# Nanobody mutations at the interface with ferrous iron transport protein A

The target was ferrous iron transport protein A from Bacillota.

Target sequence: MPLTMVNVGEVNKIRKIGGNEETRRFLENLGFVAGSEVTVLSTIGGNVIVNIKDSRIAINQDMARHIMV

Starting nanobody, numbered sequentially along the chain: QVQLVESGGGVVQTGDSLMLSCTVSGHTSSVLVMGWFRQTPRKQREFVAAIDNVFNELIYGNSVKGRFTVSRDNAKNMVYLRMNSLKPEDTAVYFCAVSLFYSGPQRRPDEYNYWGQGTQVTVSS

Backbone model:
Amino acid sequence: MPLTMVNVGEVNKIRKIGGNEETRRFLENLGFVAGSEVTVLSTIGGNVIVNIKDSRIAINQDMARHIMV
Amino acid sequence: QVQLVESGGGVVQTGDSLMLSCTVSGHTSSVLVMGWFRQTPRKQREFVAAIDNVFNELIYGNSVKGRFTVSRDNAKNMVYLRMNSLKPEDTAVYFCAVSLFYSGPQRRPDEYNYWGQGTQVTVSS
């Protein structure tokens, strides 16, 4: 399911990154790769704040829905 | 894809004010940070100012704090830099930049995903 549909505070394992090649490269460069753990910490104003590889990063919901867990 | 076009640069006198504008177009809903950098010959790009769309936080470079103001109009997809009390040391090419992620204060050029072509600001003595 898309990362935008998981529960806050729940640890999830990334299965794949969708979208076009540009989107995949962008997300992969931030650490969103298959097999990595991701936790949604909060949502604010259409943005998703996550912990990925011990980093706190926000991305827009349009980007986050490409992260499949 | 996001495209940026700066405008408002020019030649001014010491002590003058100037406002730069940046038009942001394309996939603008993904933009989380809007920033300004500047560059003089033989130097790396220097951070000037930024504003984010997550916490609406404003950050400034030490050399411009108190003189420059960054702002945005998300309805028009514009970011602005108001520059007051300009000095010859402010002479540079000014770049608008955006980031598609937020990871706290983002002062480094490598944290920004898209860049404008720059606009020249020259402050005469």
């Amino acid at each position: 399911m898309p990362l935008t549909m998981v529960n806050v505070g729940e640890v999830n394992k990334i299965r794949k990154i969708g979208g076009n090649e540009e989107t995949r490269r962008f997300l992969e460069n931030l650490g969103f790769v298959a097999g990595s753990e991701v936790t949604v910490l909060s949502t604010i104003g259409g943005n998703v704040i996550v912990n990925i590889k011990d980093s706190r990063i926000a991305i827009n919901q349009d980007m986050a829905r490409h992260i499949m867990v | 894809q996001v495209q940026l076009v700066e405008s408002g640069g020019g030649v001014v006198q010491t002590g003058d004010s100037l406002m730069l504008s940046c038009t942001v177009s394309g996939h603008t809903s993904s933009v989380l940070v809007m920033g300004w950098f500047r560059q003089t010959p033989r130097k790396q790009r220097e951070f000037v100012a930024a504003i984010d769309n997550v916490f609406n936080e404003l950050i400034y470079g030490n050399s411009v704090k108190g003189r420059f103001t960054v702002s945005r109009d998300n309805a028009k997809n514009m970011v602005y830099l108001r520059m007051n009390s300009l000095k010859p040391e402010d002479t540079a090419v000014y770049f608008c930049a955006v980031s598609l992620f937020y990871s706290g204060p983002q002062r480094r050029p490598d944290e920004y995903n898209y860049w404008g072509q720059g606009t020249q600001v020259t402050v005469s003595s």

All structures and binding changes described here were predicted by computation, and none was measured.

## The binder's CDR2 and CDR1 loops

F55S, in the binder's CDR2, was predicted to diminish binding relative to the starting design. Phenylalanine had rested against target I44, whereas serine made no lasting contact, and binder L32 also lost touch with target N47. A small polar side chain probably could not cover this hydrophobic spot.

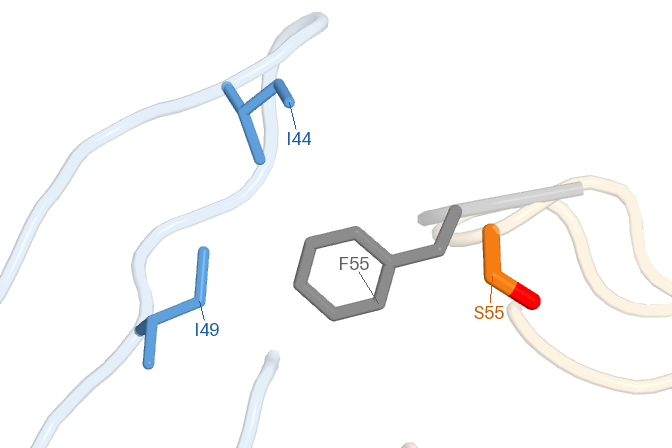
F55S is shown near target I44 and I49, with the old side chain gray, the new one orange and target residues blue. In every panel, a dashed line is a polar contact in that particular model; some don't hold up in repeat predictions, and the text doesn't count them.

The next candidate, S29N/Y114W, was also predicted to diminish binding. In CDR1, asparagine kept the backbone hydrogen bond to target N60 and added a hydrogen bond to target D62. In CDR3, tryptophan lost the tyrosine's hydrogen bond to target E22 and only grazed that residue. This loss may have outweighed the gain, but the mutations were not tested separately.

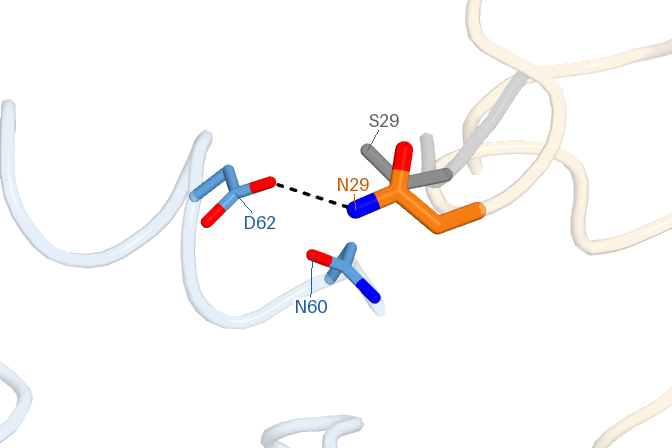
S29N is shown with target N60 and D62.

## Contacts along the target's I57–N60 strand

For L32M/F101Y, the prediction was diminished binding. Methionine in CDR1 still lay against target N47, A58 and I59, and tyrosine in CDR3 still met target F26, L30 and I57. These unchanged partners did not explain the decline, and the starting design remained the running best.

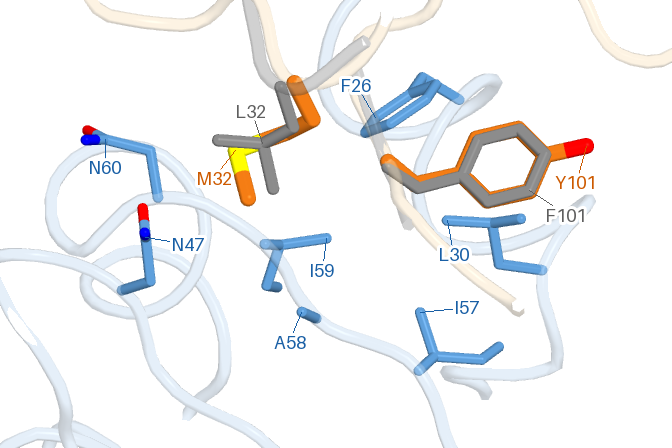
L32M/F101Y is shown with target F26, L30, N47 and I57 through N60.

Y102L, in CDR3, was predicted to boost binding and became the running best. Both residues formed a backbone-to-backbone hydrogen bond with target A58, a bond that needs no aromatic ring. Elsewhere, binder L32 gained contact with target N60 and binder V54 with target N47, suggesting that the smaller leucine let the loops settle closer.

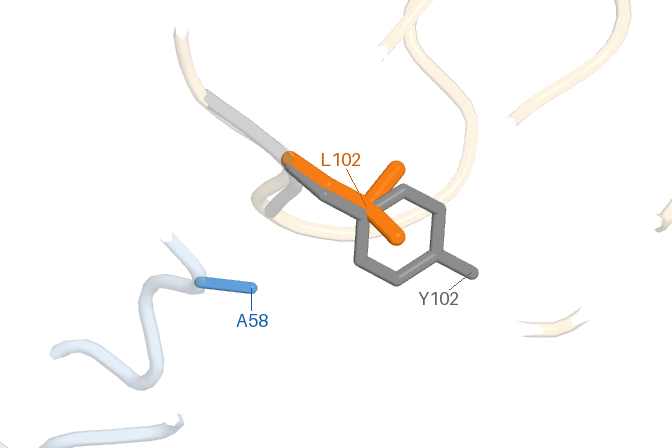
Y102L is shown with target A58.

Adding S103Y in CDR3 was predicted to diminish binding. Serine had only brushed target R56 and I57, while tyrosine pressed against target L30 and I57, and binder Y114 reached target F26. However, binder L32 lost target N47 and N60, and binder V54 lost target N47. The ring may have made its contacts by shifting the rest of the binder.

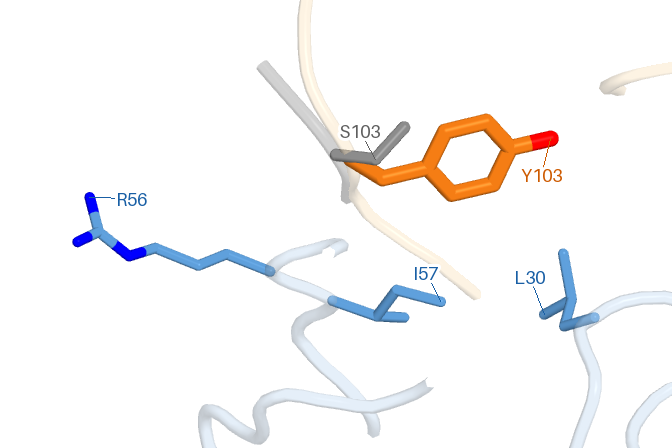
S103Y is shown with target L30, R56 and I57.

The CDR1 pair S30I/L32F was predicted to diminish binding sharply. Binder S30 had lightly touched target N60 and M63, and binder L32 had nestled against target N47, A58, I59 and N60. The candidate could not be placed reliably on the target. Crowding by phenylalanine was plausible, although isoleucine could also have contributed.

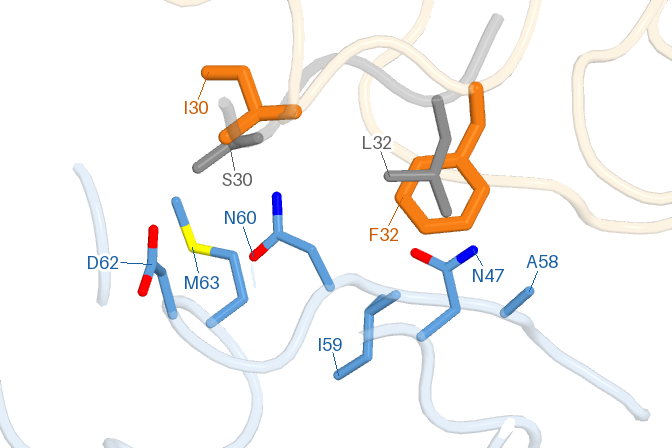
S30I/L32F is shown with target N47, A58, I59, N60, D62 and M63.

A large predicted drop in binding likewise followed L100F/L102P in CDR3. Binder L100 had contacted target F26, and binder L102 had made the backbone bond to target A58, but the candidate's placement was too uncertain to assign new contacts. Proline lacks an amide hydrogen and restricts the backbone, so it may have disrupted pairing with the target strand.

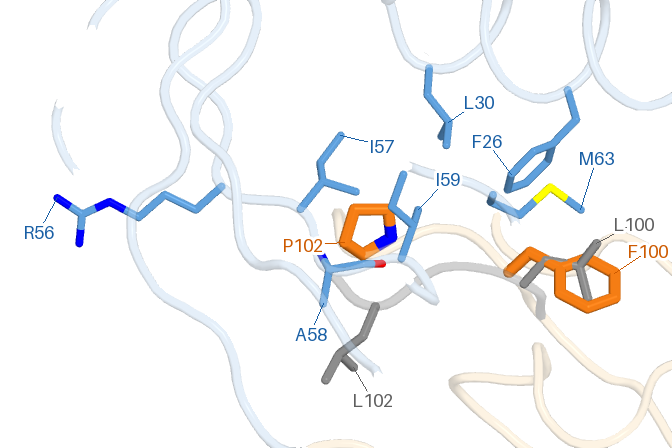
L100F/L102P is overlaid on the earlier design's pose, with target F26, L30, R56 through I59 and M63.

## CDR1 and CDR3 beside target N60 and I57

S30H/L58T was predicted to boost binding, and both mutations joined Y102L in the running best. Histidine lay against target N60, which serine had only skimmed, and its polar ring seemed a reasonable match for that amide. Binder position 58, in CDR2, had no persistent target contact as leucine or threonine. Histidine offered the more visible explanation, but neither mutation was isolated.

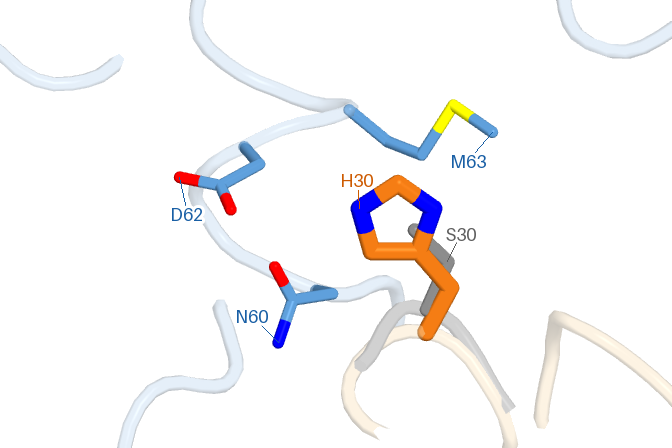
S30H is shown with target N60, D62 and M63.

S103R brought a further predicted boost in binding and was carried forward. Arginine turned the serine's marginal contact with target I57 into steady packing, although a hydrogen bond between binder Q1 and target E22 disappeared. No salt bridge was seen for the arginine, so its long, flexible hydrocarbon stem may have been the useful feature, fitting more easily than tyrosine's ring.

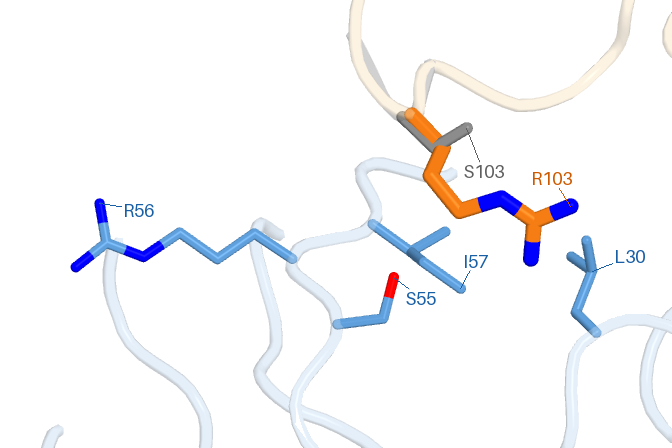
S103R is shown with target L30, S55, R56 and I57.

Against this new running best, H30G was predicted to diminish binding. Glycine kept only a faint contact with target N60, where histidine had rested. This supported a role for the histidine side chain, though glycine may also have loosened CDR1.

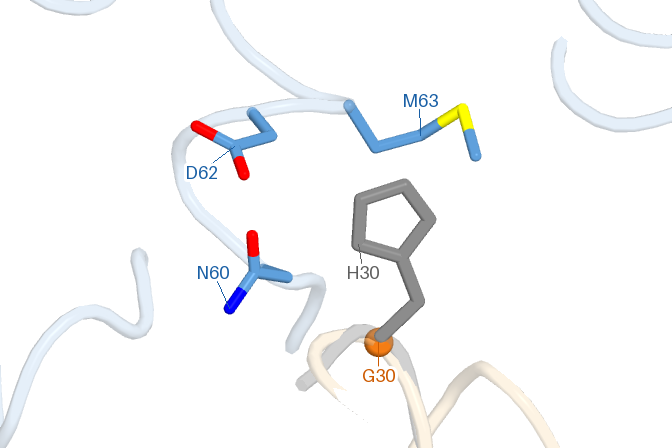
H30G is shown with target N60, D62 and M63.

R103V was predicted to diminish binding greatly. Valine contacted target I57 just as arginine had, so the contacts did not account for the result. Its short, beta-branched shape may have suited the loop poorly, and touching I57 was evidently not sufficient.

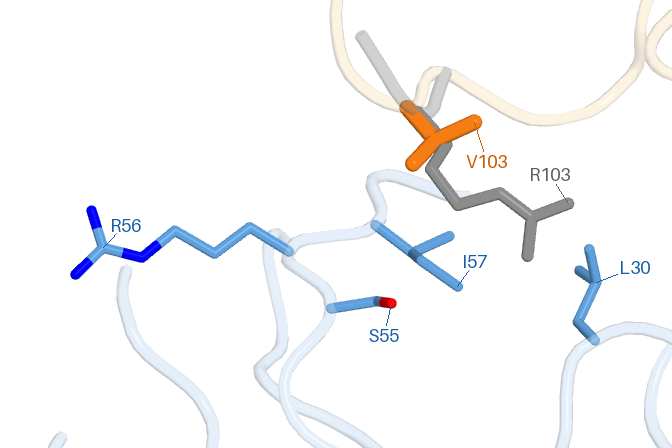
R103V is shown with target L30, S55, R56 and I57.

With L32T, predicted binding also fell steeply. Leucine had fitted against target N47, A58 and I59, whereas threonine made only glancing contacts with target N47, A58 and N60. Binder H30 moved from target N60 to M63, binder V54 gained target A58, and binder F101 regained target I57. These shifts apparently could not compensate for a shorter, more polar residue on the largely hydrophobic strand surface.

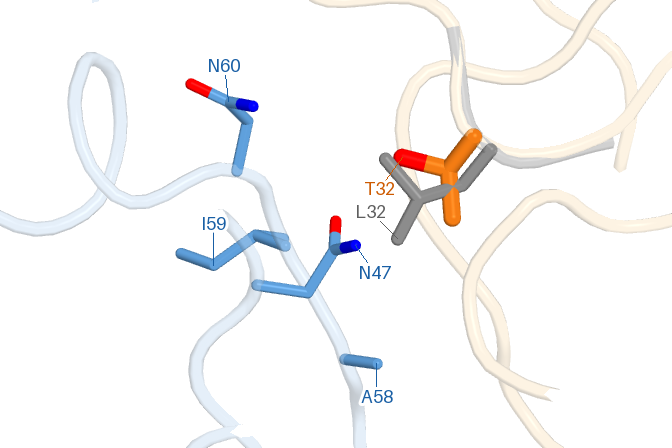
L32T is shown with target N47, A58, I59 and N60.

## The target's helical face and N47

Y114R left predicted binding essentially unchanged and was not retained. The tyrosine's hydrogen bond to target E22 became a salt bridge. Together with the earlier tryptophan candidate, this suggested that a polar interaction with E22 was useful, but that a positive charge added little.

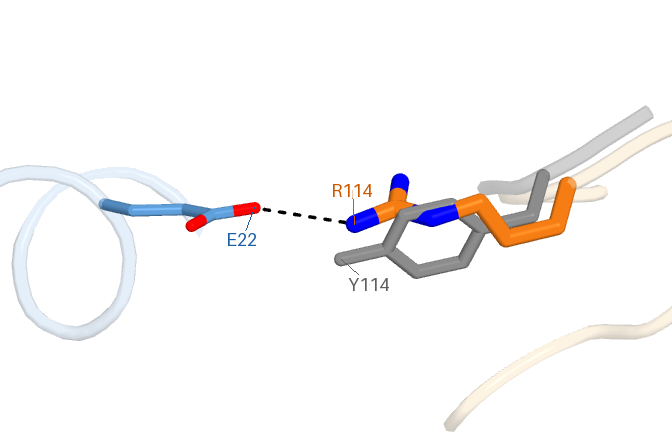
Y114R is shown with target E22.

L100F/R103Q was predicted to diminish binding. Phenylalanine kept the leucine's contact with target F26 and reached target M63, as did binder H30. Glutamine stayed against target I57 and added a hydrogen bond to target S55. The added contacts did not explain the decline, and either mutation could have caused it. Because this candidate could still be placed with F100, proline became the likelier cause of the L100F/L102P result.

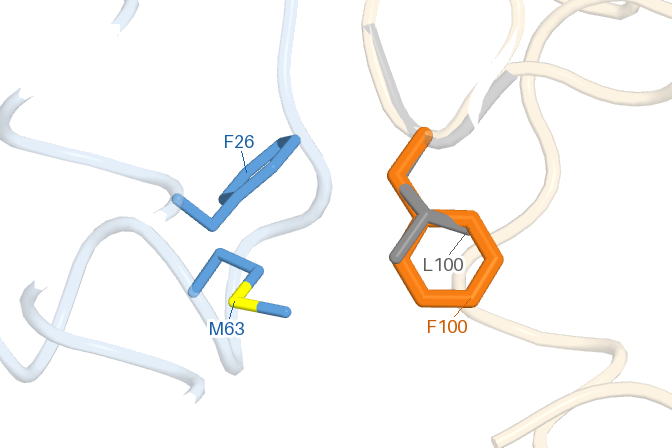
L100F is shown with target F26 and M63.

On its own, F101Y made no appreciable difference to predicted binding, and the running best kept phenylalanine. Both rings lay against target F26 and L30, so the hydroxyl appeared to be tolerated without benefit. This pointed to methionine as the liability in L32M/F101Y, although the background sequence had since changed.

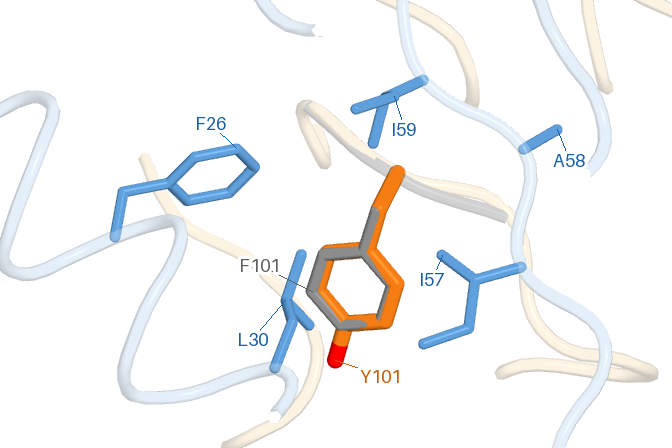
F101Y is shown with target F26, L30, I57, A58 and I59.

V54Q, in CDR2, was predicted to diminish binding severely. Valine had sat against target N47, while the glutamine candidate yielded no dependable bound arrangement. The longer polar side chain may have lacked room there.

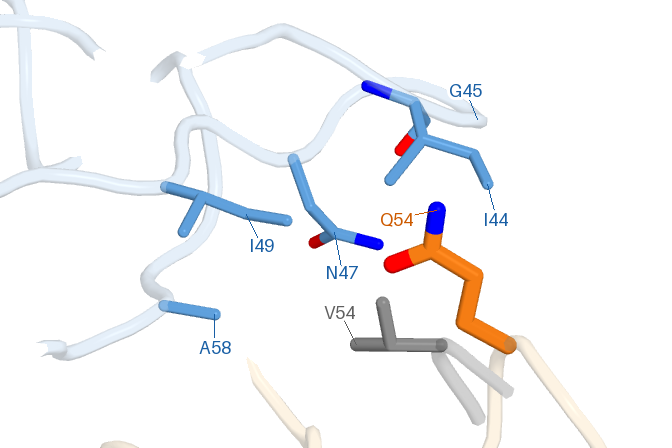
V54Q is overlaid on the earlier design's pose, with target I44, G45, N47, I49 and A58.

## The complete interface

The best design overall carried S30H/L58T/Y102L/S103R. It was predicted to bind far better than the starting nanobody, and its interface was modelled with confidence.

Final sequence: QVQLVESGGGVVQTGDSLMLSCTVSGHTSHVLVMGWFRQTPRKQREFVAAIDNVFNETIYGNSVKGRFTVSRDNAKNMVYLRMNSLKPEDTAVYFCAVSLFLRGPQRRPDEYNYWGQGTQVTVSS

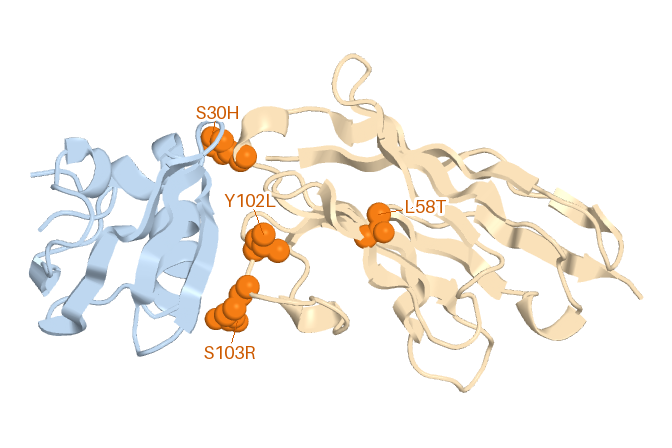
The final complex is shown with the target pale blue, the binder pale orange and the side chains that differ from the start as orange spheres.

Along the target's I57–N60 strand, the predictions favored leucine at binder position 32, against target N47, A58 and I59, and leucine at 102, with its backbone bonded to target A58. Arginine was preferred at binder position 103, beside target I57. Target N60 was served by a backbone hydrogen bond from binder S29 and by packing from binder H30.

On the helical face, they favored leucine at binder position 100 and phenylalanine or tyrosine at 101, covering target F26 and L30, with tyrosine or arginine at 114 to engage target E22. In CDR2, they favored a compact valine at 54 against target N47 and a large hydrophobic residue at 55, whose phenylalanine touched target I44 at the start and I49 at the end.

The predictions argued against binder T32, G30, Q54, S55, V103 and Y103. Binder M32, F32, P102 and W114 were also suspect, though each was tested only alongside another mutation. Extra contacts alone were a poor guide, and the favored candidates generally added packing while preserving the existing fit along the target strand.